Editing an antibody Fv against bacteriohemerythrin

The site on bacteriohemerythrin posed a problem of mixed chemistry. Its largely helical surface set aromatic and aliphatic side chains right beside acids and bases, so a binder had to cover greasy patches without leaving the neighbouring charges unpaired.

Target sequence: MQRGSLKIEWDESLMTGNRIIDLQHKYLIDIINELAEAIEAGTAGSVISKIINLLKYYTLWHFEREEQCMERYKCPMAEQNKSAHGKFIETFESFQEEYRQSGGTEDIAMRMYTELTDWLVKHIKKIDMGIEPCIHSYESSKNGND

Starting Fv: VH: EVQLQESGAELMKPGASVKISCKATGYTKSDYEVEWIKQRPGHSLEWIGEIDPDSGNTYYNEKVKGKVTFTADASSNTAYMQLSSLTSEDSAVYYCARHVNSQVYWGQGTTLTVSS VL: DIELTQSPATLSVTPGDSVSLSCRASQSVYFFLHWYQQKSHESPRLLIKYQVLLQSGIPSRFSGSGSGTDFTLSINSVETEDFGVYFCQQFDDLFPTFGGGTKLDIK

Modelled complex:
Amino acid sequence: MQRGSLKIEWDESLMTGNRIIDLQHKYLIDIINELAEAIEAGTAGSVISKIINLLKYYTLWHFEREEQCMERYKCPMAEQNKSAHGKFIETFESFQEEYRQSGGTEDIAMRMYTELTDWLVKHIKKIDMGIEPCIHSYESSKNGND
Amino acid sequence: EVQLQESGAELMKPGASVKISCKATGYTKSDYEVEWIKQRPGHSLEWIGEIDPDSGNTYYNEKVKGKVTFTADASSNTAYMQLSSLTSEDSAVYYCARHVNSQVYWGQGTTLTVSS
Amino acid sequence: DIELTQSPATLSVTPGDSVSLSCRASQSVYFFLHWYQQKSHESPRLLIKYQVLLQSGIPSRFSGSGSGTDFTLSINSVETEDFGVYFCQQFDDLFPTFGGGTKLDIK
Repeated sequence: MQRGSLKIEWDESLMTGNRIIDLQHKYLIDIINELAEAIEAGTAGSVISKIINLLKYYTLWHFEREEQCMERYKCPMAEQNKSAHGKFIETFESFQEEYRQSGGTEDIAMRMYTELTDWLVKHIKKIDMGIEPCIHSYESSKNGND
Repeated sequence: EVQLQESGAELMKPGASVKISCKATGYTKSDYEVEWIKQRPGHSLEWIGEIDPDSGNTYYNEKVKGKVTFTADASSNTAYMQLSSLTSEDSAVYYCARHVNSQVYWGQGTTLTVSS
Repeated sequence: DIELTQSPATLSVTPGDSVSLSCRASQSVYFFLHWYQQKSHESPRLLIKYQVLLQSGIPSRFSGSGSGTDFTLSINSVETEDFGVYFCQQFDDLFPTFGGGTKLDIK
């Protein structure tokens, strides 16, 4: 089987155009890459669990900021985004419990990493890309310049 | 292996301008910002700002507005910082830094001495 | 600007001692804090990311703790190679800032 890097590389395809959101996404990806590195190194399950907990807290923090932004600017995708965030957290918590019950098996860690990263990249590209256009549209209608 | 190579030490007179370079080798992707950090002798580190080498977008610490200009050449994987109207307060070591994946890489530092 | 206040400014110890270095932020920076080591005439070296993630190649005697506004770097059983200056850095805001540093000296 092909073995490539597990890490997500930041590039323009992930940029929303909003500097604050993009910075938050960069930090989230950096923590995801710490998890990938720990899995590839065969690191102890207690260390992997610490990174998983950090990732969960950063994700919740980021989701809250993103939802507040969409609410402030009355973005049409705000409810869809909030619902998607809720489902992601449920999935994350399900994997975290499965990992704990297994005693920290590499197979579960790899599945969790793959599922979470696939979801995150799709979410950024499909929903979060709407944030900056939404802000511009809101500001334009408020100023009457459109 | 990723390495950041800065230009050599500079001895300058007050009022002059200087341009410091930072070349990345061993990793040619330029999707991460290049950061610049100043350290005067006996002082802490001070973030000067950053440049995205692909877009040319820059972000400056308010304290250095009008003093510093960032540029980049993505084809040579090199970032530049120009300091103008040099004074003795500009005498410092200047570092470039780059976040690549989970790692932080630092240049070796460029010592700038401004002396009459 | 978010100010980071490090204490003590200088800490003199004998190899084998255990120490704690403090970094306090003027407002909450949540988990967005890094620790750097800088030895004389060298570039800074990243020790800990996000206050808890020990970086590859850094000895396990280093650890970080705290959150929000109050952060600690701990070194269990200081070795002679650990002497130098330690900086905390926050990056929660658009403009990263560094603490004033704690110099770890041999007694």

All structures and binding outcomes here came from computation rather than experiment. Numbering runs sequentially along each chain; residues marked heavy or light are the antibody's, and unmarked ones are the target's.

In the starting model, the light chain lay across Y27, I31, L54, Y58 and W61, and light K49 formed salt bridges with D30 and E34. The heavy chain reached the loop at E9 and W10 and paired with R19 and K26. Each mutant was made from the best design so far, called the parent sequence, and compared with it.

1. Predicted binding by the heavy Y59W mutant trailed that of the parent sequence. Tryptophan packed against R19 as this CDR-H2 tyrosine had, but heavy D31 lost touch with D11, and light F31 with Y58. The larger ring may have shifted the fit without adding anything.

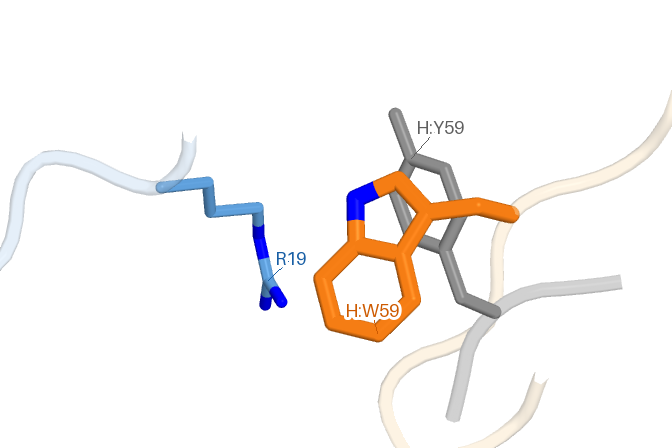
Heavy Y59W beside R19, with the old side chain gray, the new one orange and target residues blue. Dashes in these pictures mark polar contacts in a single prediction; the text counts only contacts that most of the models share.

2. Light F91I yielded a binder predicted to grip the target less firmly than the parent sequence. In CDR-L3, the phenylalanine had rested on Y27 and hydrogen-bonded to it through the backbone. The mutant could not be placed reliably, but a branched aliphatic group plausibly matched that ring less well.

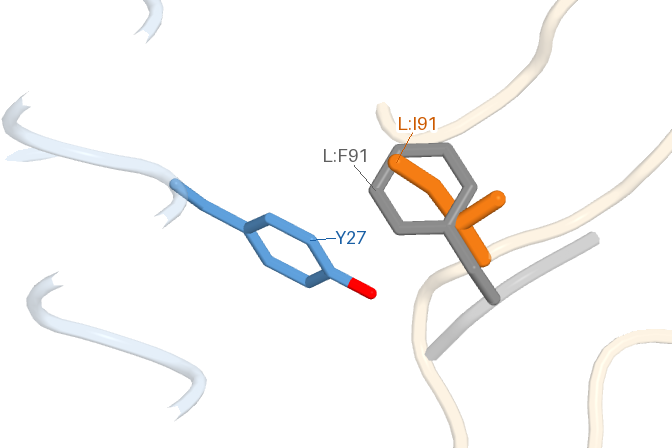
Light F91I with target Y27.

3. With heavy D31Y, the Fv was expected to bind less tightly. The aspartate in CDR-H1 had packed against W10 and D11. No dependable pose emerged with tyrosine, so a poor fit of the bulky ring against this loop was only a guess.

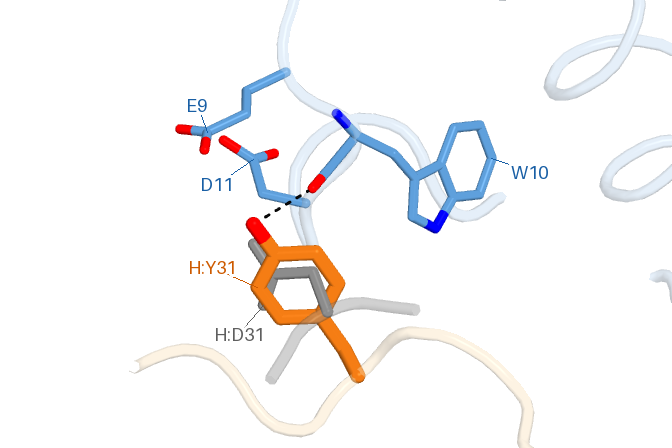
Heavy D31Y with target E9, W10 and D11.

4. Edited by light Q55M, the Fv was predicted to bind about as strongly as before. The CDR-L2 glutamine had only grazed E34, and methionine made no lasting contact, so little seemed to be at stake. The parent sequence was kept.

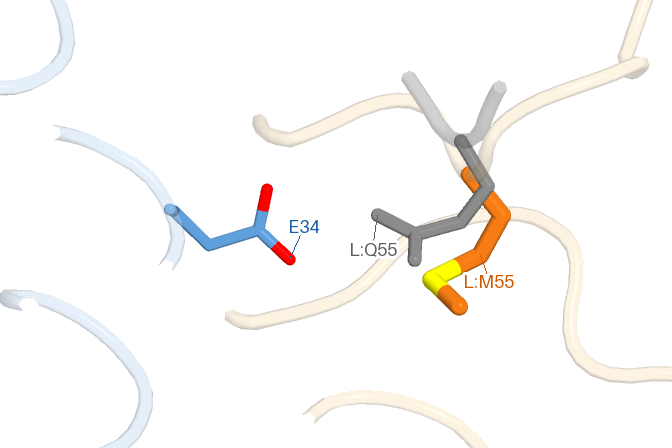
Light Q55M with target E34.

5. With light Y30M, the Fv appeared in the calculations to bind less tightly. This CDR-L1 tyrosine had packed on W61 and hydrogen-bonded to R65. The mutant's placement was uncertain, but methionine offered neither a flat ring nor a hydroxyl, which probably mattered.

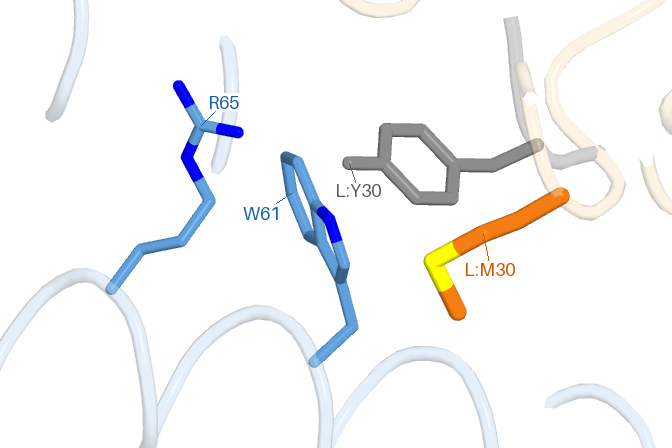
Light Y30M with target W61 and R65.

6. Following light F31L and light Y50K together, predicted binding was far weaker. Light F31 had covered L54 and Y58, while light Y50 in CDR-L2 had packed on D30, I31 and L54 and hydrogen-bonded to D30. No trustworthy complex was obtained. Putting a charge against I31 and L54 may have been costly, but neither edit was tested alone.

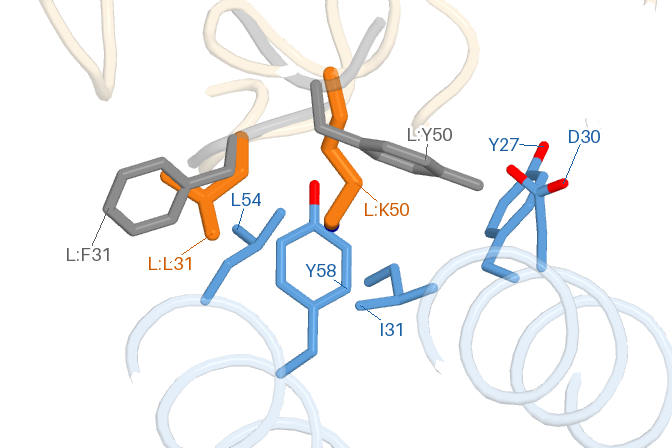
Light Y50K and light F31L, laid onto the earlier design's pose, with target Y27, D30, I31, L54 and Y58.

7. Computed binding by the heavy E33D mutant resembled that of the parent sequence. The shorter acid in CDR-H1 still formed the salt bridge with K26, presumably because the flexible lysine could meet either length. The glutamate stayed.

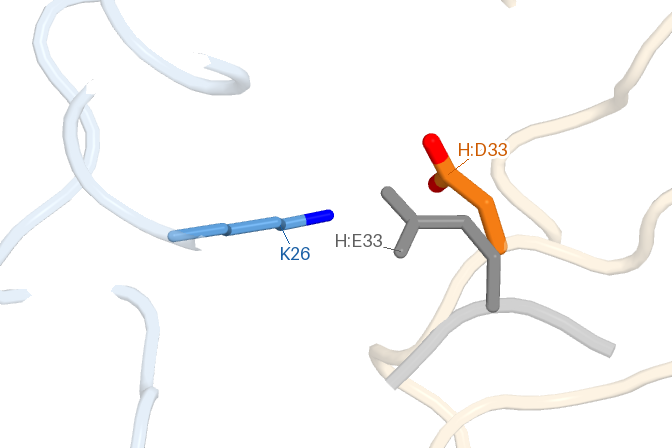
Heavy E33D with target K26.

8. Heavy S102Y with light L94W yielded a binder predicted to grip far less firmly. The CDR-H3 serine had brushed K7, D30, N33, E34 and E37, and the CDR-L3 leucine had met R19 through packing and a backbone hydrogen bond. The mutant had no convincing pose, and either large ring might have crowded the interface.

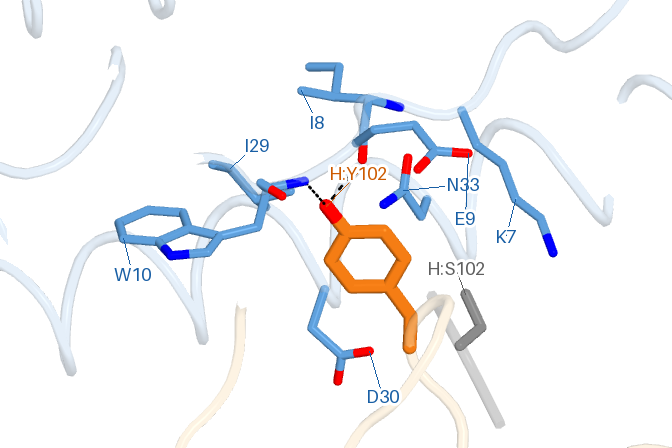
Heavy S102Y with target K7, I8, E9, W10, I29, D30 and N33.

9. With heavy S102T, the Fv was expected to bind more tightly. Where serine had merely skimmed the helix, threonine packed on N33, E34 and E37 and hydrogen-bonded to E37. The added methyl probably filled a small gap and helped orient the hydroxyl. This mutant became the parent sequence.

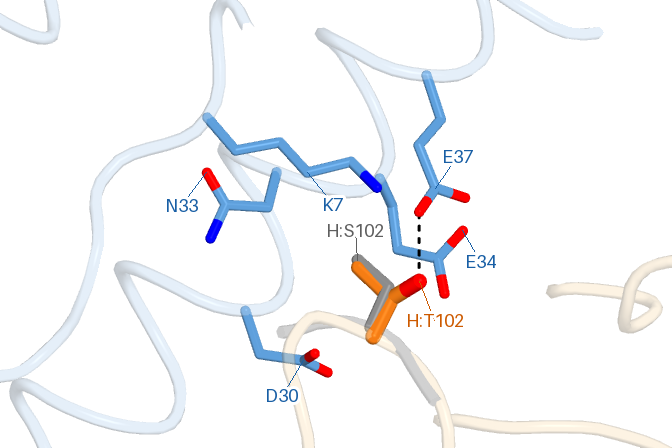
Heavy S102T with target K7, D30, N33, E34 and E37.

10. Edited by heavy D31Y and light F91I together, the new parent sequence was predicted to bind less strongly. Heavy Y31 gave up the aspartate's packing on W10 and D11 and found no steady partner. Light I91 still packed on Y27 and made a backbone hydrogen bond to it, so lost contact could not explain any cost there. Each edit had also been unfavourable alone.

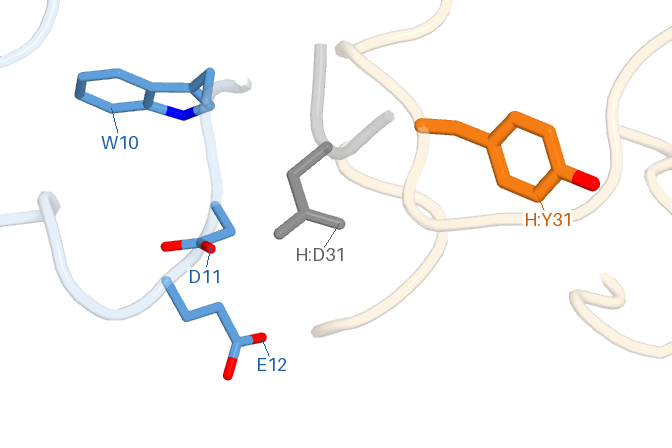
Heavy D31Y with target W10, D11 and E12.

11. With light V52I, modelled binding appeared about as tight as before. The longer CDR-L2 side chain kept its contact with K50 and reached L54, while light Y30 picked up Y57. The extra contact brought no clear advantage, and the edit was not kept.

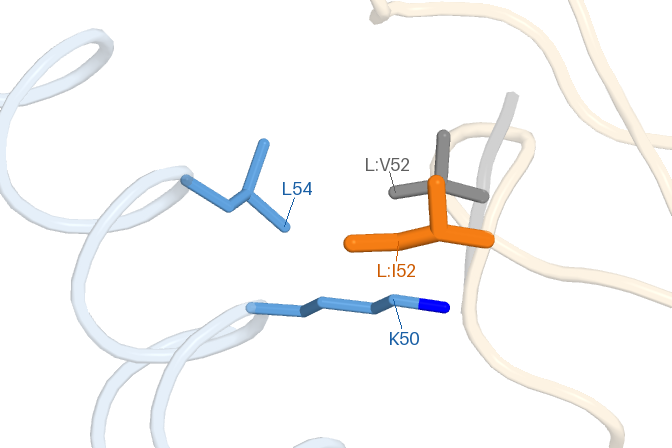
Light V52I with target K50 and L54.

12. Following heavy D52Y and light L94E, the Fv was predicted to bind more tightly. The CDR-H2 aspartate had hardly reached M15, whereas tyrosine packed on E12 and hydrogen-bonded to K26. Nearby, heavy S55 gained backbone and side-chain hydrogen bonds to E12. Light L94 had by now no steady contact, and the glutamate packed on I20. Removing an acid near E12 and adding one near R19 may both have helped, though their shares could not be separated. Both edits were carried forward.

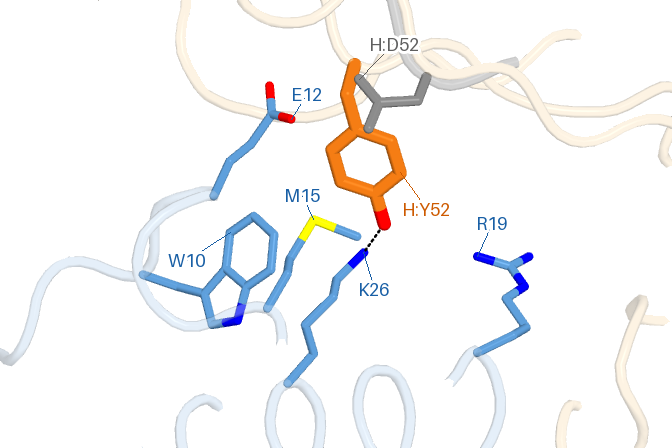
Heavy D52Y with target W10, E12, M15, R19 and K26.

13. Predicted binding by the mutant carrying heavy T102Y and light L53H fell far behind that of the parent sequence. The edits removed the threonine fitted against N33, E34 and E37 and a CDR-L2 leucine packed on E34 and L54, and the pose became unreliable. Tyrosine at heavy 102 again looked too bulky, but it had only been tried alongside other edits, and the polar histidine could also have been responsible.

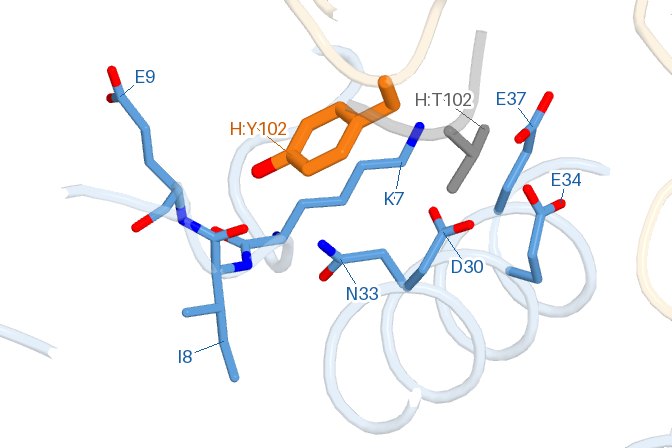
Heavy T102Y with target K7, I8, E9, D30, N33, E34 and E37.

14. Light D92V yielded a binder predicted to grip more firmly, and it became the parent sequence. Both side chains at this CDR-L3 position only grazed W61, so the contacts did not explain the gain. Shedding a charge beside an aromatic patch was one possibility.

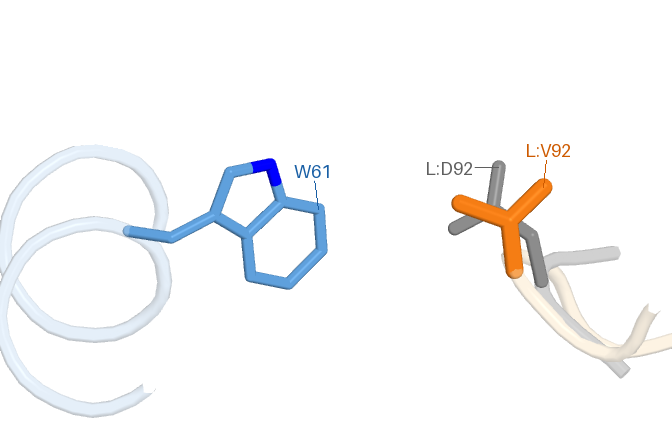
Light D92V with target W61.

15. With light F91Y, the Fv was expected to bind far less tightly. The tyrosine kept the packing on Y27 and added a backbone hydrogen bond to it, packing on L23 and a hydrogen bond to R19. However, heavy Y52 lost M15 and light E94 lost I20. Making room for the hydroxyl may have unsettled the surrounding interface.

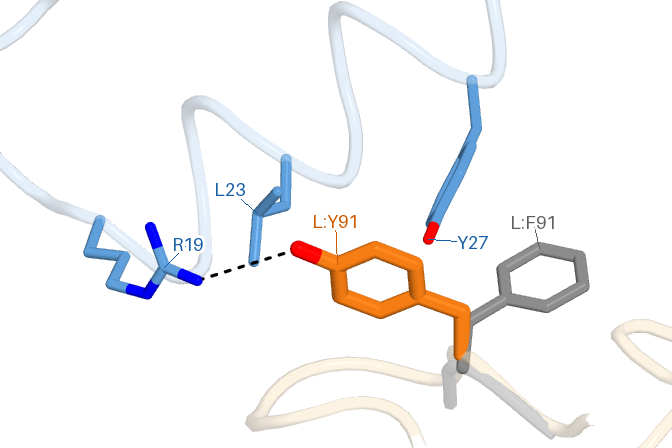
Light F91Y with target R19, L23 and Y27.

16. Edited by light F31I, the Fv was predicted to bind about as strongly as the parent sequence. The CDR-L1 phenylalanine now lay on L54 and Y57; isoleucine covered these and Y58 too. A ring therefore seemed dispensable here, although the phenylalanine was retained.

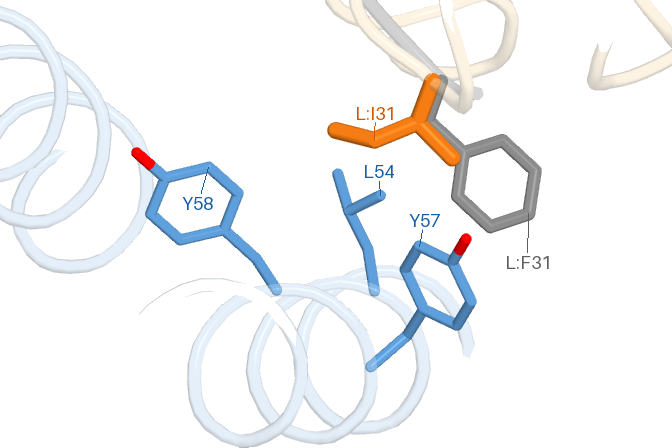
Light F31I with target L54, Y57 and Y58.

17. With heavy S30T, computed binding appeared essentially unchanged. The CDR-H1 serine had only skirted E9 and W10, and threonine made no persistent contact, so the methyl apparently had nothing to pack against. The edit was not adopted.

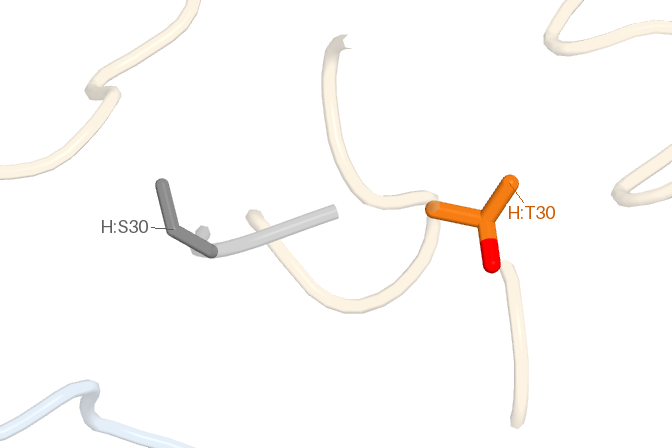
Heavy S30T, with the old binder laid onto the new pose and no target residue close enough to draw.

The best design was mutant 14, carrying heavy D52Y and S102T and light D92V and L94E. Its predicted binding was far better than that of the starting Fv, and its interface was modelled with confidence.

Final Fv: VH: EVQLQESGAELMKPGASVKISCKATGYTKSDYEVEWIKQRPGHSLEWIGEIYPDSGNTYYNEKVKGKVTFTADASSNTAYMQLSSLTSEDSAVYYCARHVNTQVYWGQGTTLTVSS VL: DIELTQSPATLSVTPGDSVSLSCRASQSVYFFLHWYQQKSHESPRLLIKYQVLLQSGIPSRFSGSGSGTDFTLSINSVETEDFGVYFCQQFVDEFPTFGGGTKLDIK

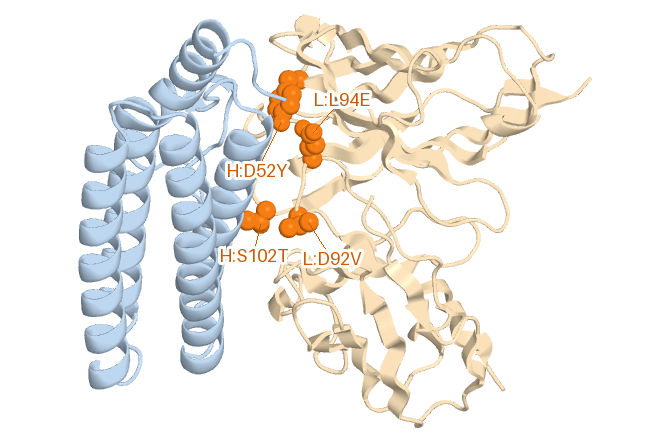
The final complex, with the target pale blue, the binder pale orange and side chains that differ from the start as orange spheres.

Against this target, the predictions favoured an aromatic light-chain surface: light Y30 on W61 and R65, light F32 on Y27, Y58 and W61, light Y50 across Y27, D30, I31 and L54, and light F91 on Y27. Light 31 and 52 accepted isoleucine, and valine was preferred to aspartate at light 92. Around this surface, the best model paired charges, with light K49 on D30 and E34, heavy E50 on R19, and an acid at heavy 33, where either length served, on K26.

The predictions also favoured a small, branched, hydroxyl-bearing threonine at heavy 102 against N33, E34 and E37, and, as a pair, heavy Y52 by E12 and M15 with light E94 by R19 and I20. The edits to avoid were isoleucine or tyrosine at light 91, methionine at light 30, tryptophan at heavy 59 and tyrosine at heavy 31. Tyrosine at heavy 102, lysine at light 50, histidine at light 53 and tryptophan at light 94 were suspect, though only from paired edits. Added contacts alone were a poor guide, especially when they came at the expense of packing elsewhere.